# Nanobody substitutions against a Vibrio owensii protein

The target is a peptidoglycan-binding domain-containing protein from Vibrio owensii.

Target sequence: AMGNEIERATLSVGSRGDDVRELQLALNISPDGVFGSGDTLPALIEYQRDHKLTPDGVCGTSTWRSIECEVYGL

Starting nanobody, numbered sequentially along the chain: QVQLVESGGGLVQAGGSLRLSCAASGYTSSIFIMGWFRQAPGKEREGVAAMNLITDRALYADSVKGRFTISRDKGKNTVYLQMDSLKPEDTATYYCAARTTPSFDGGYDHWGQGTQVTVSS

Structure prediction before any mutation:
Amino acid sequence: AMGNEIERATLSVGSRGDDVRELQLALNISPDGVFGSGDTLPALIEYQRDHKLTPDGVCGTSTWRSIECEVYGL
Amino acid sequence: QVQLVESGGGLVQAGGSLRLSCAASGYTSSIFIMGWFRQAPGKEREGVAAMNLITDRALYADSVKGRFTISRDKGKNTVYLQMDSLKPEDTATYYCAARTTPSFDGGYDHWGQGTQVTVSS
């Protein structure tokens, strides 16, 4: 199999799936694949504040780019 | 523990191709990300490509997009870097690295010994 280049989905409360698991692992929280308001939302907002992003609880392009730099090393 | 062994480096003419391999062994079920980094003499180590092993998402540095492809064999602990259209500025020691979950110290915590890639003009 070859690696994929896939556009990043925008994630927010209610999002589910492997992209949510990827976000949760990057935020160092339980990777259950469900973007809930109990743990994933506050962890994302904290990450956004700590990295000078708009703390809107929406993992869009700017948040993903920050994660790529900080977590993946790219 | 996790061990990483790179192979596939060598000398190649500009415009040519090489394929690097990174074999992971040990406690590999904990690996979240595998990445390729490179360091040329006198320069800082830089990220080249990375793959999320949960989603199979591939990520690339801007300098290699369109020329390099990271991939893996499904169900295996081997990651590849296909390097096409090589340029002299791609000359470096290439390192495979892994980031495990949980992330204890916040970064890539396992590194290979490196493989040399030399691109002659």

All structures and effects on binding here are computed predictions, not measurements.

## Step 1

The binder's CDR2 takes Thr55 to Glu and Leu59 to Pro. Thr55 touches target Asp18, and Leu59 touches target Glu68, Tyr72 and Leu74. The variant is predicted to bind far more loosely than the parent, the best design so far. Glu55 brings negative charge beside Asp18 and Glu22, while Pro59 loses Glu68. Either could be responsible.

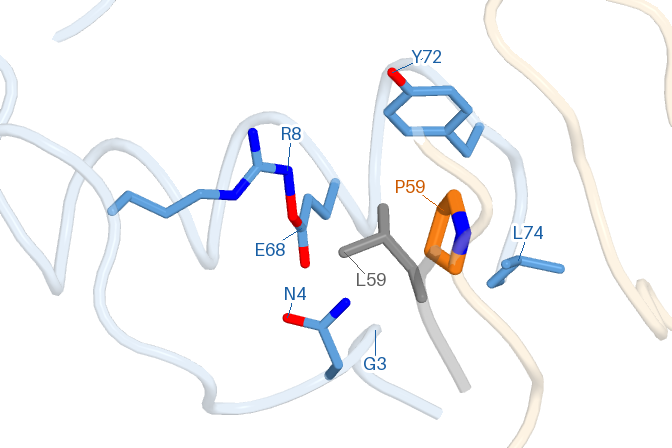
Leu59 to Pro near target Glu68, Tyr72 and Leu74, with the old side chain gray, the new one orange and target residues blue. Throughout, dashed lines are the polar contacts of just the one model drawn; the discussion ignores those that don't recur across predictions.

## Step 2

The substitution is Phe32 to Leu in CDR1, where the ring rests on target Leu25. Binding is expected to decrease relative to the parent. Leu32 keeps no stable contact and the binder shifts, suggesting that the larger ring helps seat it.

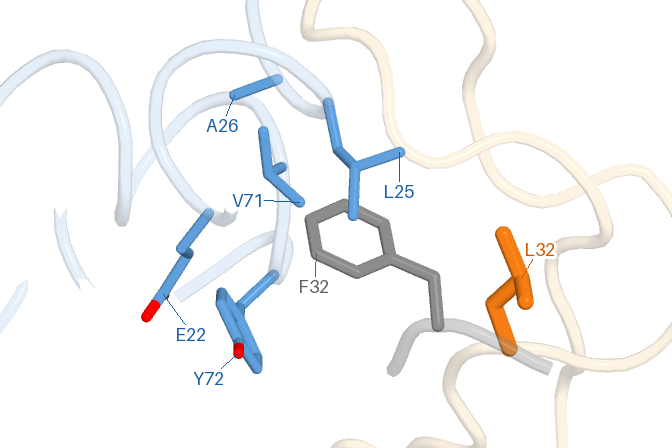
Phe32 to Leu, with target Leu25 and Ala26.

## Step 3

This step combines Ala50 to Trp in CDR2 with Ser103 to Asp in CDR3. Ala50 lies against target Tyr72, and Ser103 grazes target Asn28. The predicted result is a large loss of binding. No reliable binding arrangement emerges. Tryptophan may be too bulky here, although Asp103 could contribute.

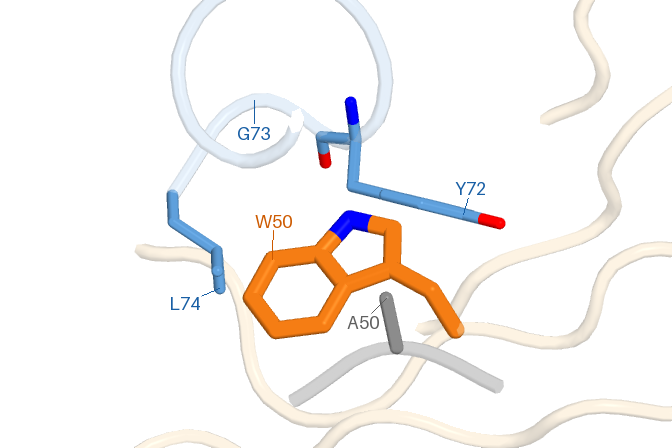
Ala50 to Trp, with target Tyr72, Gly73 and Leu74.

## Step 4

CDR2 takes Ala50 to Asn and Asp56 to Ile. Of the old residues, only Ala50 steadily touches the target, at Tyr72. Predicted affinity goes down. Asn50 merely brushes Tyr72 and Leu74, and Ile56 makes no lasting contact. Binder Arg99 gains a hydrogen bond to target Ala26's backbone, but binder Asn52 loses its bond to Tyr72. A larger residue at 50 may unsettle this region.

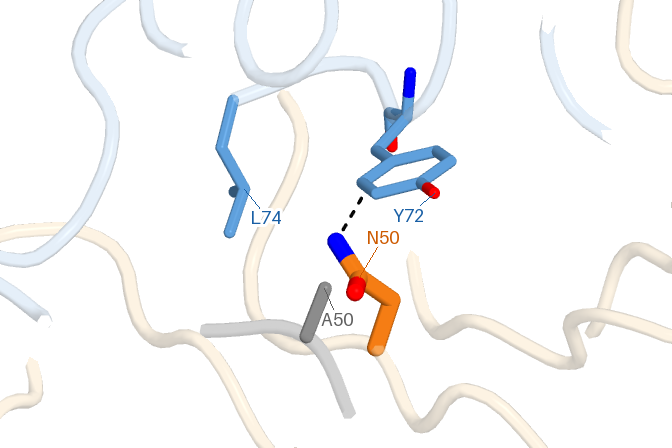
Ala50 to Asn, with target Tyr72 and Leu74.

## Step 5

The substitutions are Ala58 to Tyr and Leu59 to His in CDR2. Ala58 skims target Glu5, while Leu59 meets target Glu68, Tyr72 and Leu74. The modelled binder holds the target more loosely. Tyr58 touches target Asn4 and forms a backbone hydrogen bond with Arg8. His59 hydrogen-bonds to target Arg8, Glu22 and Glu68 but loses Leu74. Polar bonds must compete with water and may not repay the lost hydrophobic contact.

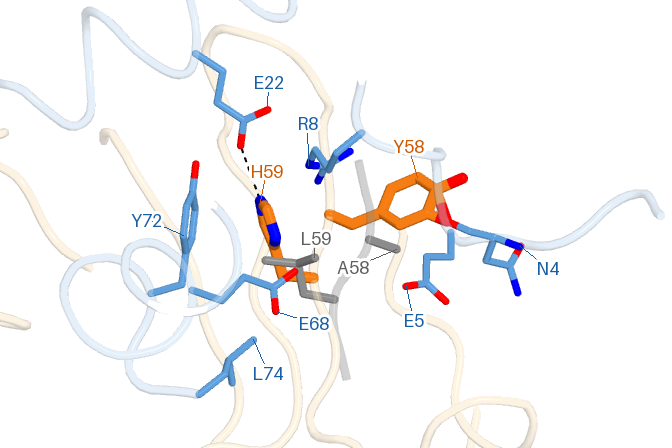
Leu59 to His and Ala58 to Tyr, with target Asn4, Arg8, Glu22, Glu68 and Leu74.

## Step 6

Next is Ile54 to Val, at a CDR2 residue touching target Leu25. Binding is expected to stay about level. Valine still reaches Leu25, so isoleucine's extra carbon appears dispensable. The parent is kept.

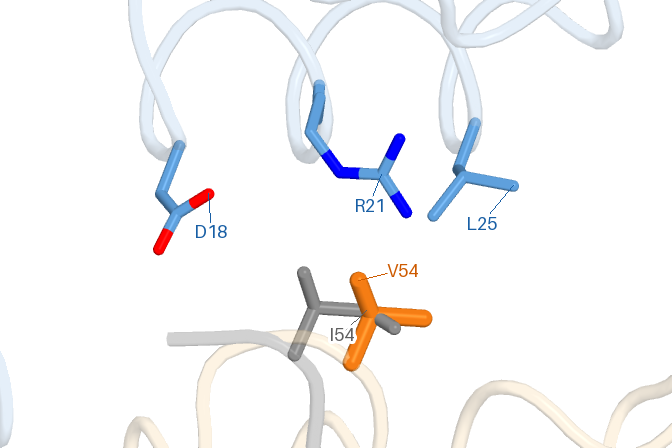
Ile54 to Val, with target Asp18, Arg21 and Leu25.

## Step 7

CDR3 takes Arg99 to Tyr and Thr101 to Asn. Arg99 touches target Val71 and hydrogen-bonds to its backbone, while Thr101 touches target Leu25. The predicted result is an improvement in binding, and this variant becomes the parent. Both contacts persist, without the hydrogen bond. An uncharged ring may suit hydrophobic Val71 better than arginine, but the substitutions' effects cannot be separated.

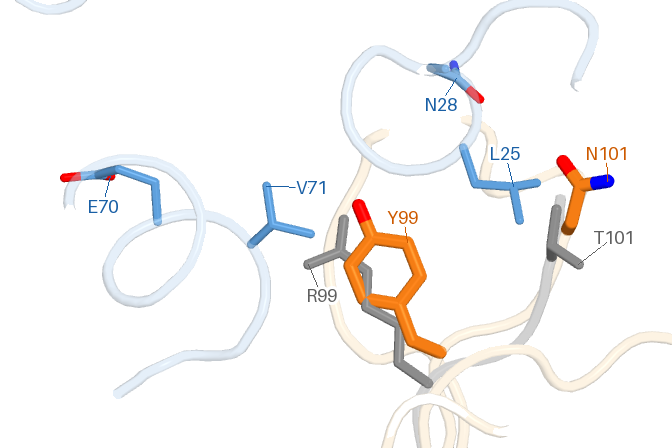
Thr101 to Asn and Arg99 to Tyr, with target Leu25, Asn28 and Val71.

## Step 8

This step pairs Ile33 to Trp in CDR1 with Thr55 to Lys in CDR2. The old residues touch target Tyr72 and Asp18, respectively. Predicted affinity drops sharply, and the binder cannot be placed reliably. Lysine could in principle complement Asp18, but both new side chains are larger and either might crowd the interface.

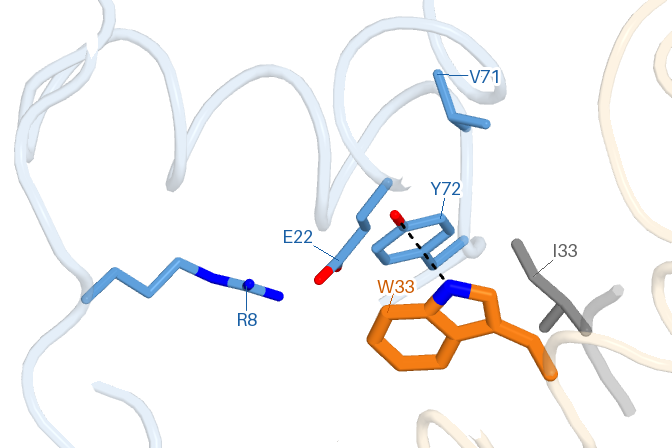
Ile33 to Trp, with target Val71 and Tyr72.

## Step 9

The substitutions are Tyr99 to Trp and Tyr108 to Ile in CDR3. Tyr99 touches target Val71, while Tyr108 leans on target Tyr72 and hydrogen-bonds to its backbone. The variant is predicted to bind much more loosely, with no dependable complex. Isoleucine lacks tyrosine's ring and hydroxyl, a plausible cause, though Trp99 may also be too large.

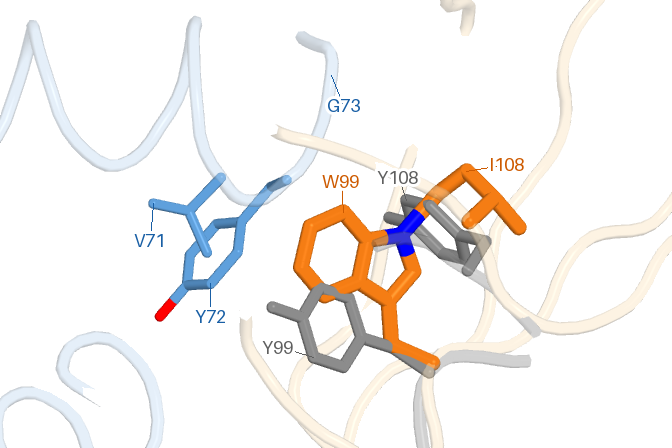
Tyr99 to Trp and Tyr108 to Ile, with target Val71, Tyr72 and Gly73.

## Step 10

CDR2 takes Asn52 to Ser. Asn52 touches target Glu22 and Tyr72, hydrogen-bonding to the latter. Binding is expected to increase, and Ser52 is carried forward. The binder's Ser52 and Thr55 now hydrogen-bond to Glu22, and Ile54 touches it. Meanwhile, binder Arg57 loses its salt bridge with Glu22, and Ala50 eases off Tyr72. The shorter serine probably lets the loop settle around the carboxylate.

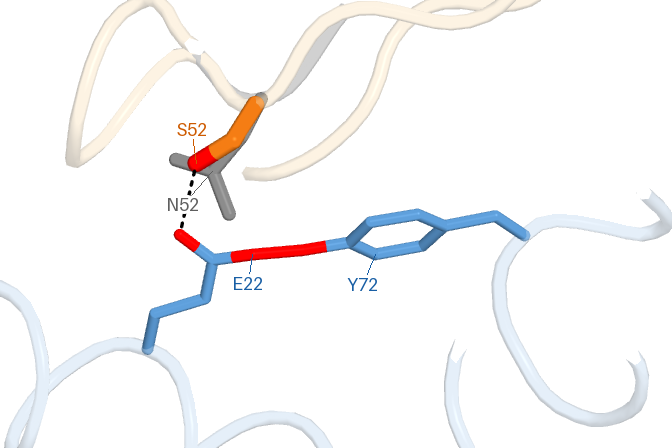
Asn52 to Ser, with target Glu22 and Tyr72.

## Step 11

The substitution is Ala50 to Tyr, where the alanine now only grazes target Tyr72 and Leu74. The modelled result is a large loss of binding. Tyr50 presses on both and hydrogen-bonds to target Arg8. The binder's Leu59 and Lys65 reach target Glu5, the lysine through a salt bridge, but Leu59 leaves Tyr72. Together with the Trp and Asn variants, this suggests that position 50 has little spare room.

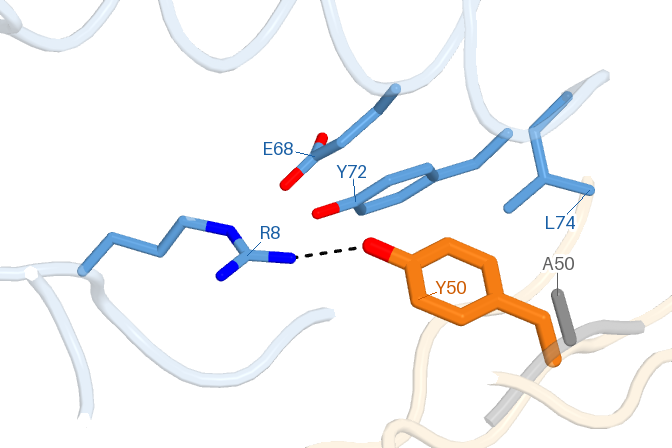
Ala50 to Tyr, with target Arg8, Tyr72 and Leu74.

## Step 12

This step combines Phe32 to Leu with Tyr108 to Leu. Phe32 rests on target Leu25, and Tyr108 holds target Tyr72 through contact and a bond to its backbone. Predicted affinity falls steeply, and no trustworthy arrangement is found. Leu32 was already unfavorable alone, and losing Tyr108's ring and hydroxyl may compound the damage.

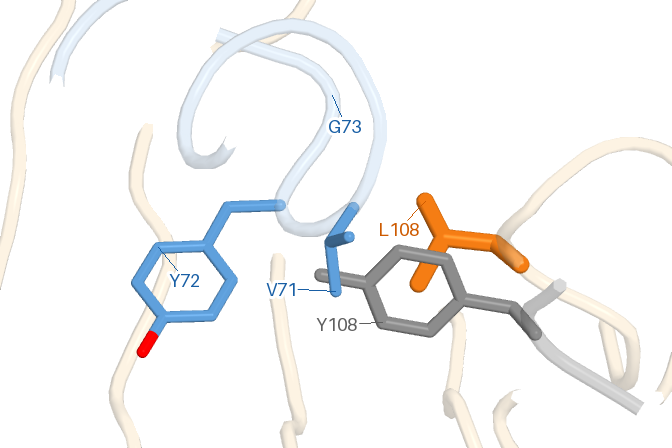
Tyr108 to Leu, with target Val71, Tyr72 and Gly73.

## Step 13

CDR3 takes Tyr99 to Leu and Phe104 to Lys. Tyr99 touches target Val71, while Phe104 has no stable contact. The variant is predicted to bind more tightly and becomes the parent. Leu99 reaches both Val71 and Tyr72, and binder Asn101 gains a hydrogen bond to target Leu25's backbone. Leucine may fit this hydrophobic patch better. Lys104 makes no lasting contact, though an indirect contribution remains possible.

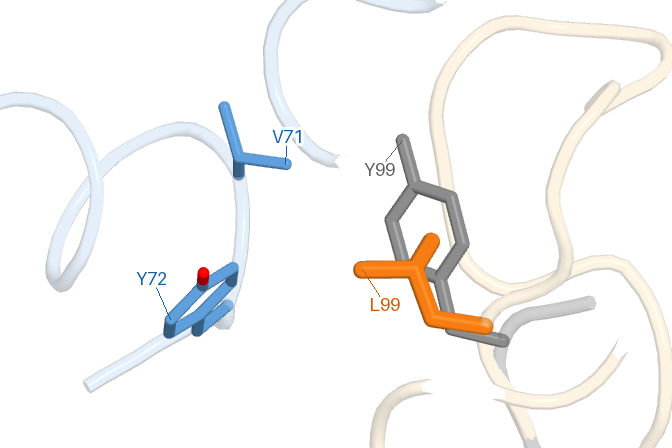
Tyr99 to Leu, with target Val71 and Tyr72.

## Step 14

The substitutions are Ile54 to Val in CDR2 and Gly106 to Ile in CDR3. Ile54 now touches target Asp18, Glu22 and Leu25, while Gly106 brushes target Val71. Binding is expected to stay roughly level, and the parent is kept. Val54 trades Leu25 for target Arg21, and Ile106 rests on Val71. Both positions appear to have some latitude.

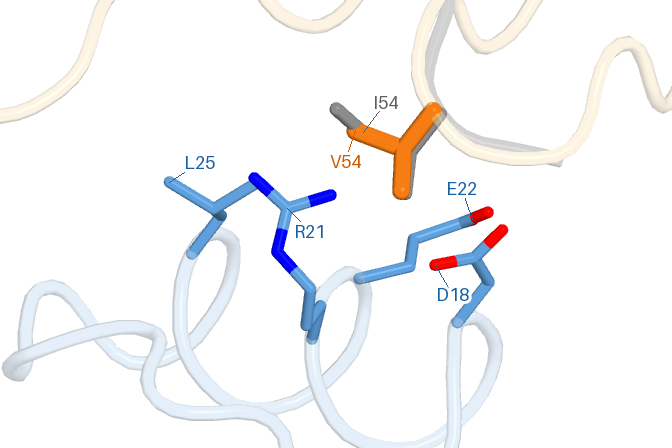
Ile54 to Val, with target Asp18, Arg21, Glu22 and Leu25.

## Step 15

Gly106 to Ile is tried alone, again replacing a glancing contact with target Val71. The prediction is essentially no change in binding, so the parent stays. Ile106 has no persistent contact this time, suggesting a peripheral position.

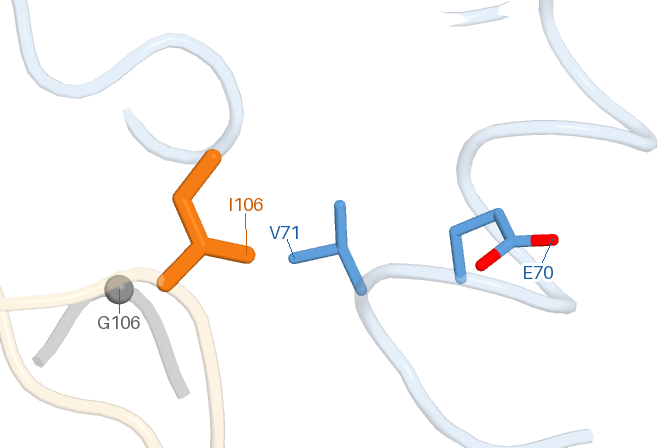
Gly106 to Ile, with target Glu70 and Val71.

## Step 16

CDR1 takes Phe32 to Asn, where the ring now covers target Leu25 and Ala26. Predicted affinity goes down. Asn32 keeps only Leu25, binder Leu99 loses target Tyr72, and binder Asn101 loses its bond to Leu25's backbone. As with leucine, the smaller side chain seems unable to seat the binder as phenylalanine does.

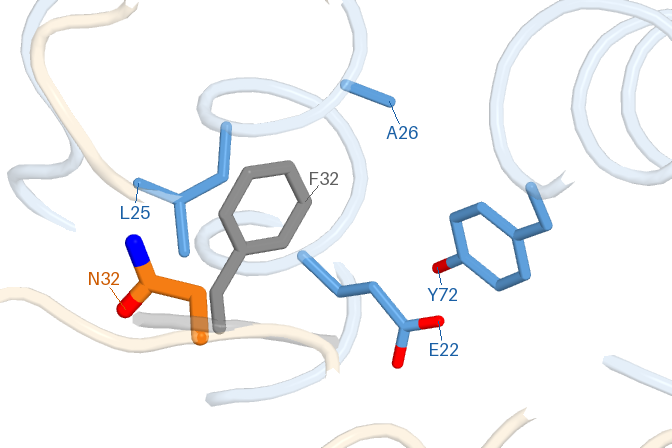
Phe32 to Asn, with target Leu25, Ala26 and Tyr72.

## What the predictions favor

The best design comes from step 13 and carries Asn52 to Ser, Arg99 to Leu, Thr101 to Asn and Phe104 to Lys. It is predicted to bind far better than the starting nanobody, with a confidently modelled interface.

Final sequence: QVQLVESGGGLVQAGGSLRLSCAASGYTSSIFIMGWFRQAPGKEREGVAAMSLITDRALYADSVKGRFTISRDKGKNTVYLQMDSLKPEDTATYYCAALTNPSKDGGYDHWGQGTQVTVSS

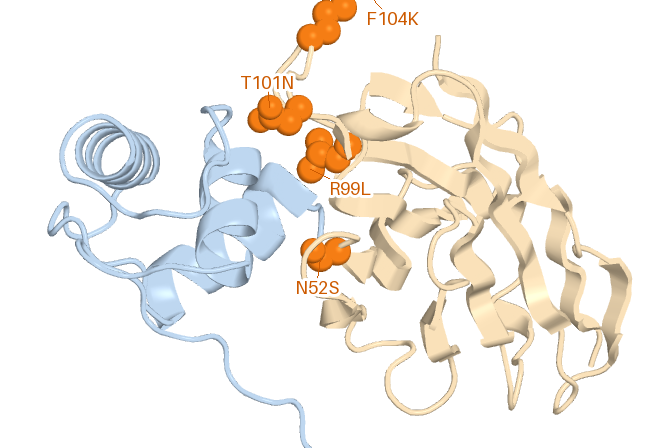
The final complex, with the target pale blue, the binder pale orange and side chains that differ from the start as orange spheres.

The predictions favor hydrophobic cover around target Val71, Tyr72 and Leu74, supplied by the binder's Ile33, Leu59, Leu99 and Tyr108, whose hydroxyl can also bond to Tyr72's backbone. Support for these residues comes from paired substitutions, so their individual importance is less certain.

On the target helix bearing Glu22, Leu25 and Ala26, single substitutions favor an aromatic ring at binder position 32 and a small hydroxyl side chain at 52. Binder Thr55 joins Ser52 in bonding to Glu22, and Asn101 bonds to target Asn28 and the Leu25 backbone. Binder position 54 accepts Ile or Val, and 106 accepts Gly or Ile.

The predictions argue against enlarging binder Ala50 or shrinking Phe32. More tentatively, they disfavor long charged residues at 55, tryptophan at 33 or 99, and replacing Leu59 or Tyr108. Added hydrogen bonds do not improve predicted binding in the variants where hydrophobic contact at Leu59 is lost.